# Binding a charged helical surface on an Hsp20 family protein

How can an antibody grip a surface where charged and nonpolar side chains lie side by side? Covering a charge strips away its water, a cost that polar partners must repay, while a nonpolar patch calls for a close fit in shape. A largely helical site on a bacterial Hsp20/alpha crystallin family protein posed both problems to an antibody Fv.

Target sequence: MAEALDVDAMLQRFRDRSVAVKKRNLPPVAGPERTRLIQQAQLDFQDFAIVGDAEATLEDGILTLRVDLRPPDARGD

Starting Fv: VH: QVQLVQSGAEVKKPGASVKVSCKGSGYKFTMNFFHWVRQAPGQRLEWIGEIVSGATYTYYNQKFKGRVTLTVDISASTAYMELSSLRSEDTAVYYCARSPGLSLNGDNFDVWGQGTLVTVSS VL: DVVMTQSPLSLPVTPGEPASISCRSSQSLLNLFGNSVLNWYLQKPGQSPQLLIYGASNRASGVPDRFSGSGSGTDFTLKISRVEAEDVGVYYCMQSTLGPYTFGQGTKVEIK

The two are predicted to dock like this:
């Protein structure tokens, strides 16, 4: 299983999914359906982007994904 | 400090190609949208296209489709724009710019390169 | 393509006076996330553009609080509460909701 998993390709797929969400146009819907679509798009984009931006290690069959969610000023940028 | 540093000025003849580089530093290079924008003398800014580092996405302004190619070399932290079949009206300053990939506020160009003058003359 | 129209195109000012620049888009700039993606840039003489305002009303890092943006949908305004000499240059609005992304004509702000 670990040797068959291409971690870089997996992260690539998440990055591609995040970009695909971000580049969709707002569909012509109204009311509660519009609100629901916006909320789901925000979650999809954020979830895919967070995973896609991870630093990954695969050691002894254990996949570790590290994501720094601190604001830029807390990182010392 | 977050920076984008572009390659130097170019003088080209009509029909030639130019490739402008844009090297990033001071931030994580993956998952950023890189944009190319040009400004002909006395004209407004004109968006050329975008590419995402670490993704397979590109999008070109149709005005340049067929003549422009955007690429990224992640290991060199460098984005490239190649414009072919140059014409005199392509004389402009070419800027690279970046927007962070995690923003819900669309693509804001928060860092710009210094610009690269491309002159096309016979 | 979305057409961005700025007004005025030339804006002579005296330092200390307020300034206001209008930007209108030919289509709504709301994106999938419900934000109006209208950005303001300043290009000082001889320099690259710099981001002032993103998402219609958010000041970019390091931008003085005398700059403010407002508006949504199709009508947007950039205000400078007290113009300083260093604020001279060309101001551009840009939409990044619908590709190709497009800029306004520019508003040249200069000392009178």
């Amino acid at each position: 299983m670990a040797e068959a998993l291409d971690v870089d390709a997996m992260l690539q797929r998440f990055r591609d999914r995040s970009v695909a969400v971000k580049k969709r146009n707002l569909p012509p819907v109204a009311g509660p359906e519009r609100t629901r679509l916006i909320q789901q798009a925000q979650l999809d984009f954020q979830d895919f982007a967070i995973v896609g931006d991870a630093e990954a290690t695969l050691e002894d069959g254990i996949l570790t994904l590290r994501v720094d969610l601190r604001p830029p000023d807390a990182r010392g940028d | 400090q977050v920076q984008l540093v572009q390659s130097g000025a170019e003088v080209k003849k009509p029909g030639a190609s130019v490739k402008v580089s844009c090297k990033g530093s001071g931030y994580k290079f993956t998952m950023n949208f890189f944009h190319w924008v040009r400004q002909a003398p006395g004209q407004r800014l004109e968006w050329i296209g975008e590419i995402v580092s670490g993704a397979t996405y590109t999008y070109y302004n149709q005005k340049f489709k067929g003549r422009v190619t955007l690429t990224v070399d992640i290991s060199a932290s460098t984005a490239y724009m190649e414009l072919s079949s140059l014409r005199s009206e392509d004389t402009a300053v070419y800027y690279c710019a970046r927007s962070p990939g995690l923003s819900l506020n669309g693509d804001n160009f928060d860092v710009w390169g210094q610009g690269t003058l491309v002159t096309v003359s016979s | 393509d979305v057409v961005m129209t700025q007004s005025p195109l030339s804006l002579p000012v005296t330092p200390g006076e307020p300034a206001s620049i209008s930007c209108r888009s030919s289509q709504s700039l709301l994106n999938l996330f419900g934000n109006s993606v209208l950005n303001w840039y300043l290009q000082k003489p001889g320099q690259s553009p710099q981001l002032l305002i993103y998402g219609a009303s958010n000041r970019a890092s390091g931008v003085p609080d005398r700059f403010s943006g407002s508006g949504s949908g199709t009508d947007f305004t950039l205000k400078i509460s007290r113009v300083e000499a260093e604020d001279v240059g060309v101001y551009y609005c840009m939409q990044s909701t619908l590709g190709p992304y497009t800029f306004g004509q520019g508003t040249k702000v200069e000392i009178k």

All structures and binding effects described here were computed, and none was measured in an experiment. The prefixes H: and L: mark the binder's heavy and light chains, and target residues carry no prefix. Numbering runs sequentially along each chain and follows no antibody scheme.

In the starting model, the heavy chain lay along the helical stretch from Q12 to K23 and also reached Q42, F45, A49 and D53. CDR-L1 met V21, L26 and the region around A41. Each mutant was made from the running best, initially the starting design.

## The contacts at K23 and L26

H:E50W put tryptophan in place of a CDR-H2 glutamate that formed a salt bridge with K23. The mutant underperformed the starting design in silico by a wide margin. It yielded no reliable model of the complex, so its contacts could not be read. Plausibly, the substitution both removed a countercharge for K23 and forced a bulky ring into a polar space. The glutamate was kept.

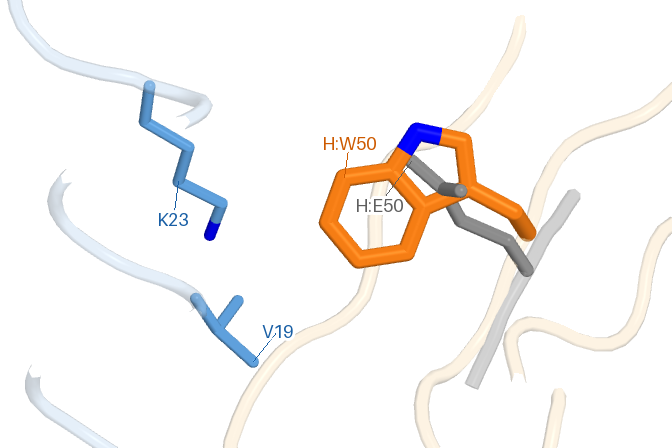
H:E50W near V19 and K23, with the old side chain in gray, the new one in orange and target residues in blue. Here and below, any dashes link polar atoms that lie close in one sampled model; the discussion ignores those that don't recur across predictions.

In CDR-L1, L:L32I exchanged a leucine resting against V21, L26 and A41 for its isomer. The predicted effect was positive, and this mutant became the running best. Isoleucine held on to L26 and A41, left V21, and reached K22 and R24. Because it branches closer to the backbone, it may have fitted better where the target helix gave way to a loop. Subsequent mutants carried L:L32I.

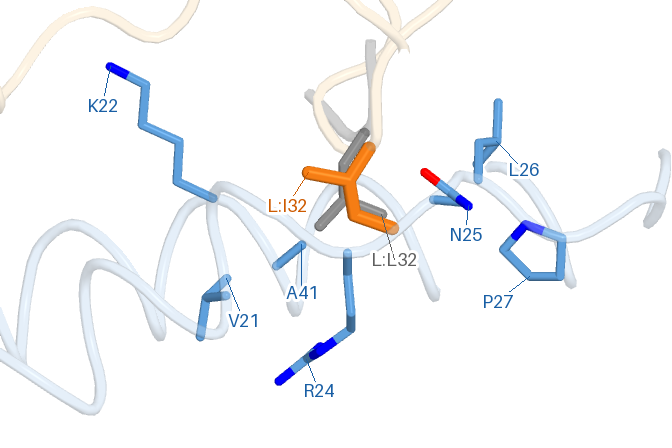
L:L32I among target residues including V21, K22, R24, L26 and A41.

## The aromatic residues facing V19 and F45

The CDR-H1 phenylalanine replaced in H:F33D had lain across V19, K22 and K23. With aspartate there, the design underperformed the running best in silico. A salt bridge to K22 appeared, but the ring's packing vanished, and K22 lost its hydrogen bond with the H:S103 backbone and its contact with L:I32. Lysine has a long hydrocarbon stem beneath its charge, and covering such stems along with V19 was apparently worth more than the new ion pair.

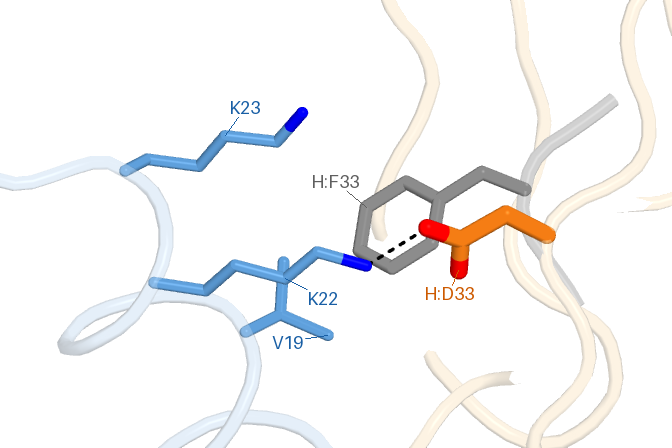
H:F33D beside target residues V19, K22 and K23.

The light chain had its own phenylalanine at position 33, which touched K22, A41, Q42 and F45 and hydrogen-bonded to Q42 through its backbone. L:F33R made it an arginine. The predicted effect was strongly negative, and the binder could not be placed with confidence. A flexible, charged side chain was probably a poor replacement for a ring on this partly nonpolar patch, especially beside the positive K22.

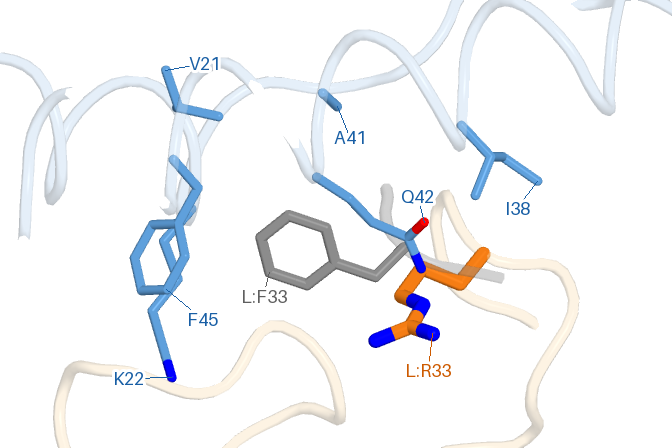
L:F33R with target residues V21, K22, I38, A41, Q42 and F45.

H:Y57E introduced glutamate where a CDR-H2 tyrosine had covered V19 and K23. This mutant underperformed severely in silico. No dependable binding geometry emerged, leaving the cause uncertain. Although an acid might pair with K23, it would offer V19 little nonpolar surface and could be repelled by nearby D16.

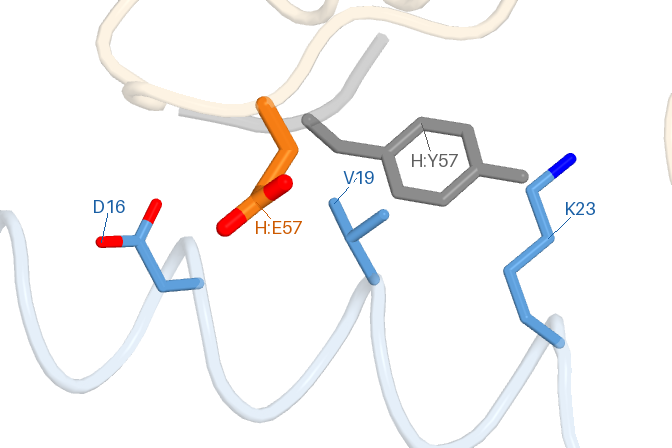
H:Y57E near target residues D16, V19 and K23.

L:F33E placed a negative charge at the CDR-L1 position whose ring met K22, A41, Q42 and F45. Relative to the running best, the predicted effect was large and negative. Glutamate packed only against Q42, and the backbone hydrogen bond was gone. K22 lost contact with L:I32 and met H:L104 instead. Since either charge fared badly here, the loss of aromatic packing seemed a better explanation than the sign of the charge.

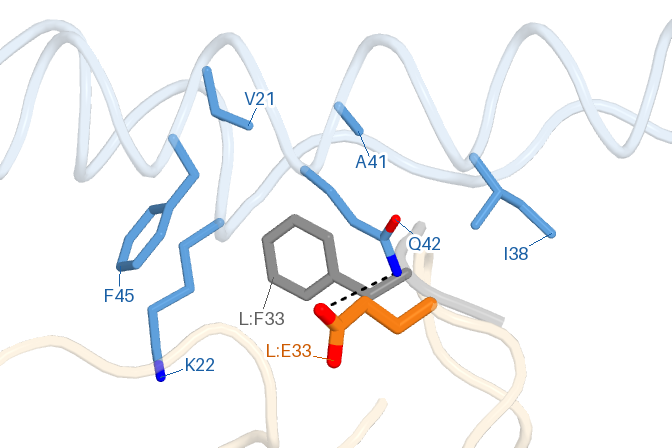
L:F33E and the target surface around K22, A41, Q42 and F45.

## Heavy-chain loops near D53 and F45

H:K28R substituted arginine for the CDR-H1 lysine that formed a salt bridge with D53. The mutant performed about as well as the running best in silico and was not carried forward. Arginine did not keep the bridge and merely grazed P72. That ion pair may therefore have contributed little, as is common when water competes for exposed charges.

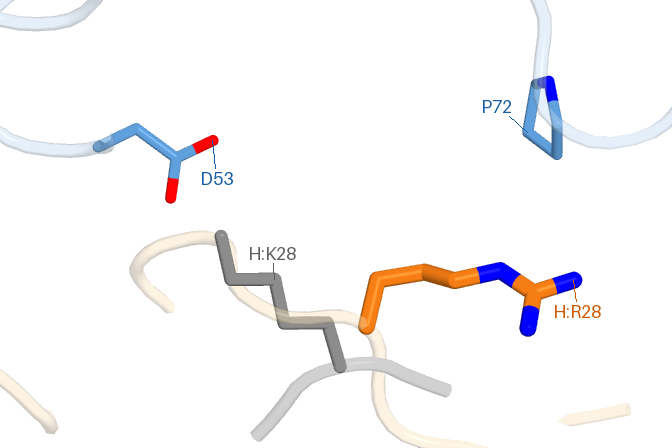
H:K28R with target residues D53 and P72.

In CDR-H3, H:G101D added an acidic side chain to a glycine that had only brushed K22 and F45. The predicted effect was essentially neutral, so the glycine stayed. Aspartate made marginal contact with F45 and formed no salt bridge to K22, while neighboring H:L102 gained packing against F45. Simply placing an acid near a lysine did not seem enough to help.

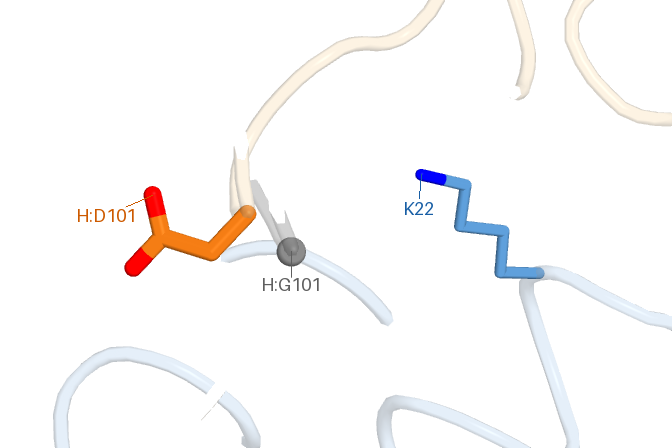
H:G101D beside target residue K22.

## The helix face from D16 to K23

H:Y57F removed just the hydroxyl from the tyrosine lying against V19 and K23. In silico, the mutant underperformed the running best. Its ring packed against D16 instead, and other contacts disappeared: H:F33 with K23, L:I32 with K22, and the H:S103 backbone hydrogen bond to K22. The hydroxyl may have helped orient the ring, although it had no modelled hydrogen bond to the target that would explain this.

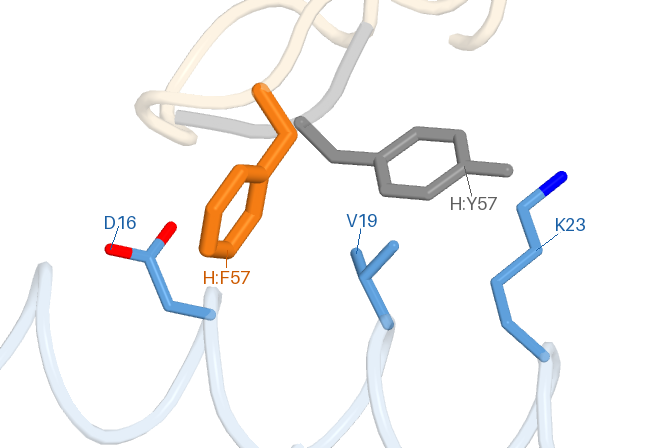
H:Y57F alongside target residues D16, V19 and K23.

Glutamine, polar but uncharged, replaced the same tyrosine over V19 and K23 in H:Y57Q. The predicted effect was negative. The new side chain touched D16 and V19 and hydrogen-bonded to the D16 backbone, while H:Y59 picked up V19 and K23. Even so, the same surrounding contacts were lost as with phenylalanine. Taken together, glutamate, phenylalanine and glutamine suggested that this position suited a ring and a polar tip in combination, with negative charge the least tolerated.

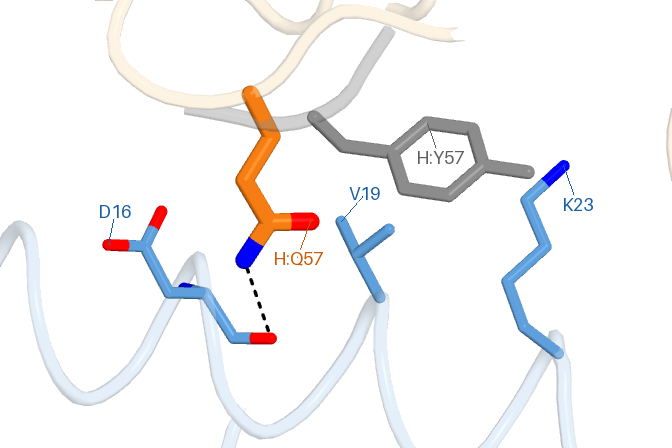
H:Y57Q shown with target residues D16, V19 and K23.

H:E50Y traded the CDR-H2 glutamate paired with K23 for tyrosine. This design fell far below the running best in silico, and no trustworthy complex was obtained. A hydroxyl can accept a hydrogen bond from lysine but cannot balance its charge. Tyrosine and tryptophan each removed the acid and added bulk, so these possible causes could not be separated.

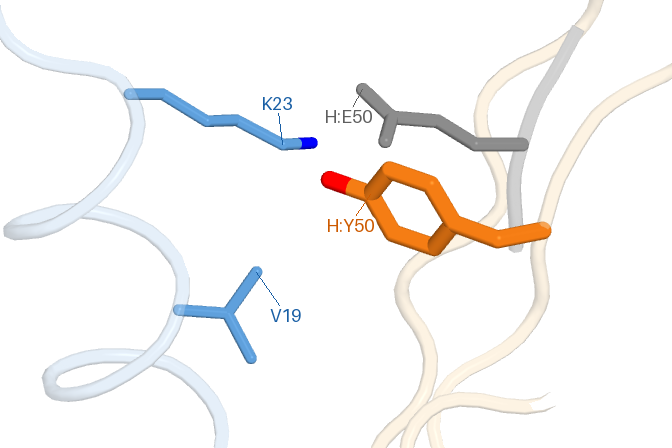
H:E50Y next to target residues V19 and K23.

An aspartate in CDR-H3 formed salt bridges with K22 and K23, and H:D107Q turned it into a longer, neutral amide. The substitution had a negative predicted effect. Glutamine scarcely reached either lysine. The backbones of H:P100 and H:G101 gained hydrogen bonds to K22, but H:G54 lost its backbone hydrogen bond to Q12, and L:I32 lost K22. Neutral partners apparently could not make up for a well-placed carboxylate.

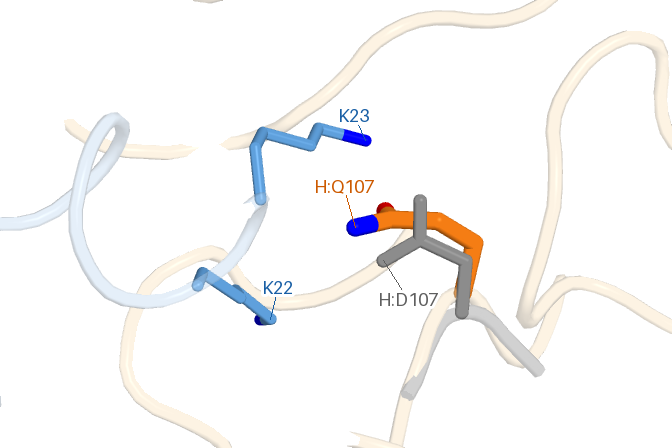
H:D107Q facing target residues K22 and K23.

H:D107W set a large indole in place of that same partner of K22 and K23. The mutant underperformed heavily in silico, with no credible bound arrangement to inspect. Glutamine had also removed the charge, at a smaller cost, so crowding probably added to the penalty. Aspartate remained in the running best.

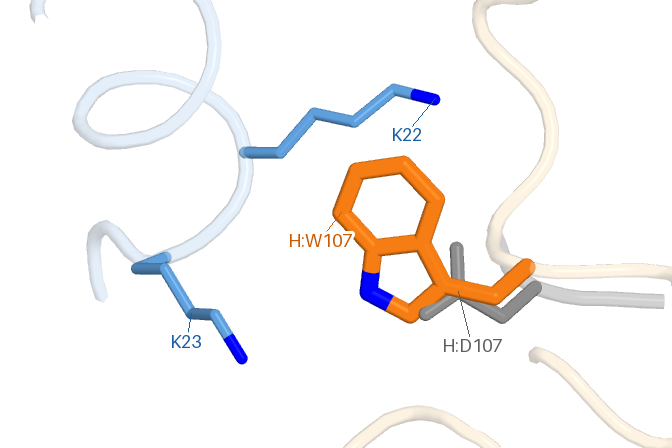
H:D107W with the target lysines K22 and K23.

## CDR-L1 and the surface from L26 to F45

L:F33Y added a hydroxyl to the ring that sat against K22, A41, Q42 and F45. Its predicted effect was negative. Tyrosine packed against I38 instead and lacked the backbone hydrogen bond to Q42. L:I32 lost K22 and R24, and H:F33 lost V19, although H:L104 gained K22 and the L:I32 backbone bonded to R34. The original niche probably could not accommodate a polar tip, consistent with the larger penalties for charged residues there.

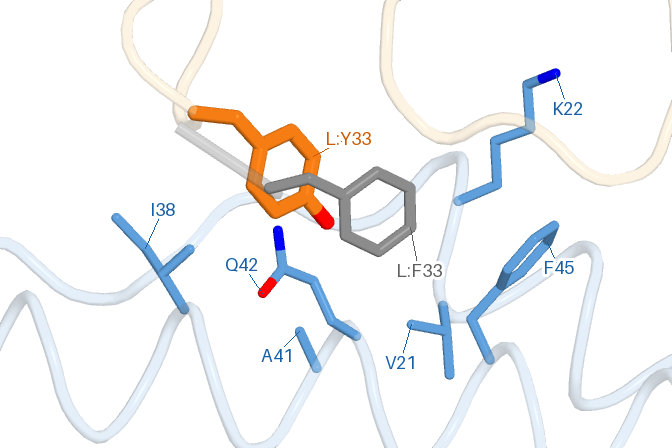
L:F33Y among target residues including K22, I38, A41, Q42 and F45.

L:N31D converted a CDR-L1 asparagine, in only glancing contact with L26, into an acid of similar shape. The mutant outperformed the running best in silico and replaced it. Aspartate still only skimmed L26, and the gains arose elsewhere: L:L30 packed against L26, H:A55 met R15, and the H:N105 backbone hydrogen-bonded to K22. A shift in loop conformation or longer-range attraction to the target's basic residues was possible, but the residue's own contacts did not explain the result.

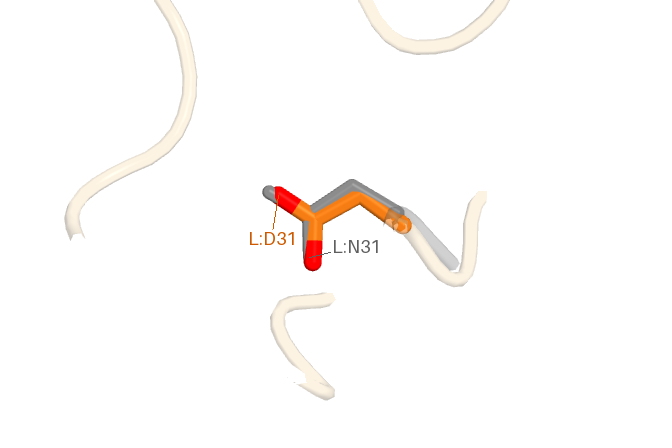
L:N31D, with no target residue close enough to be drawn.

## The interface as a whole

The best design overall was L:L32I+L:N31D. It far outperformed the starting Fv in silico, and its interface was predicted with confidence.

Final Fv: VH: QVQLVQSGAEVKKPGASVKVSCKGSGYKFTMNFFHWVRQAPGQRLEWIGEIVSGATYTYYNQKFKGRVTLTVDISASTAYMELSSLRSEDTAVYYCARSPGLSLNGDNFDVWGQGTLVTVSS VL: DVVMTQSPLSLPVTPGEPASISCRSSQSLLDIFGNSVLNWYLQKPGQSPQLLIYGASNRASGVPDRFSGSGSGTDFTLKISRVEAEDVGVYYCMQSTLGPYTFGQGTKVEIK

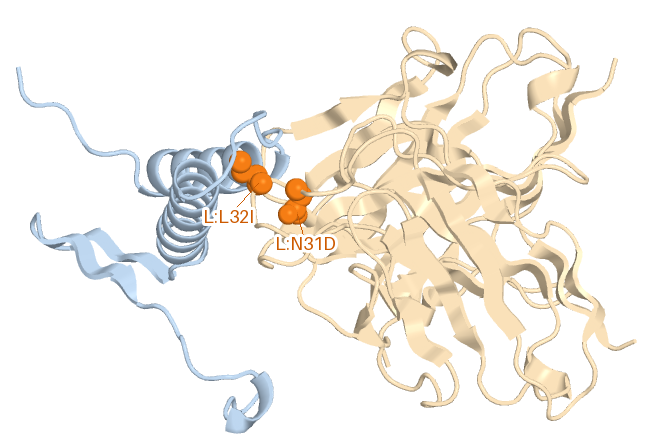
The whole final complex, with the target in pale blue, the binder in pale orange and the side chains of L:L32I+L:N31D as orange spheres.

The predictions favored a binder that met both the charged tips and the nonpolar stems of K22 and K23. Acids at H:50 and H:107 supplied the countercharge, while phenylalanine at H:33 and tyrosine at H:57 covered the surface running from V19 to the lysines. In CDR-L1, the preferred residues were phenylalanine at L:33 against A41, Q42 and F45, isoleucine at L:32 beside L26, and aspartate at L:31, whose benefit appeared indirect. Arginine at H:28 and aspartate at H:101 made little difference.

The models argued against replacing the lysine-binding acids, particularly with bulky rings, and against putting charges where aromatic residues packed. Even a hydroxyl mattered to the predicted fit: it was best kept at H:57 and avoided at L:33.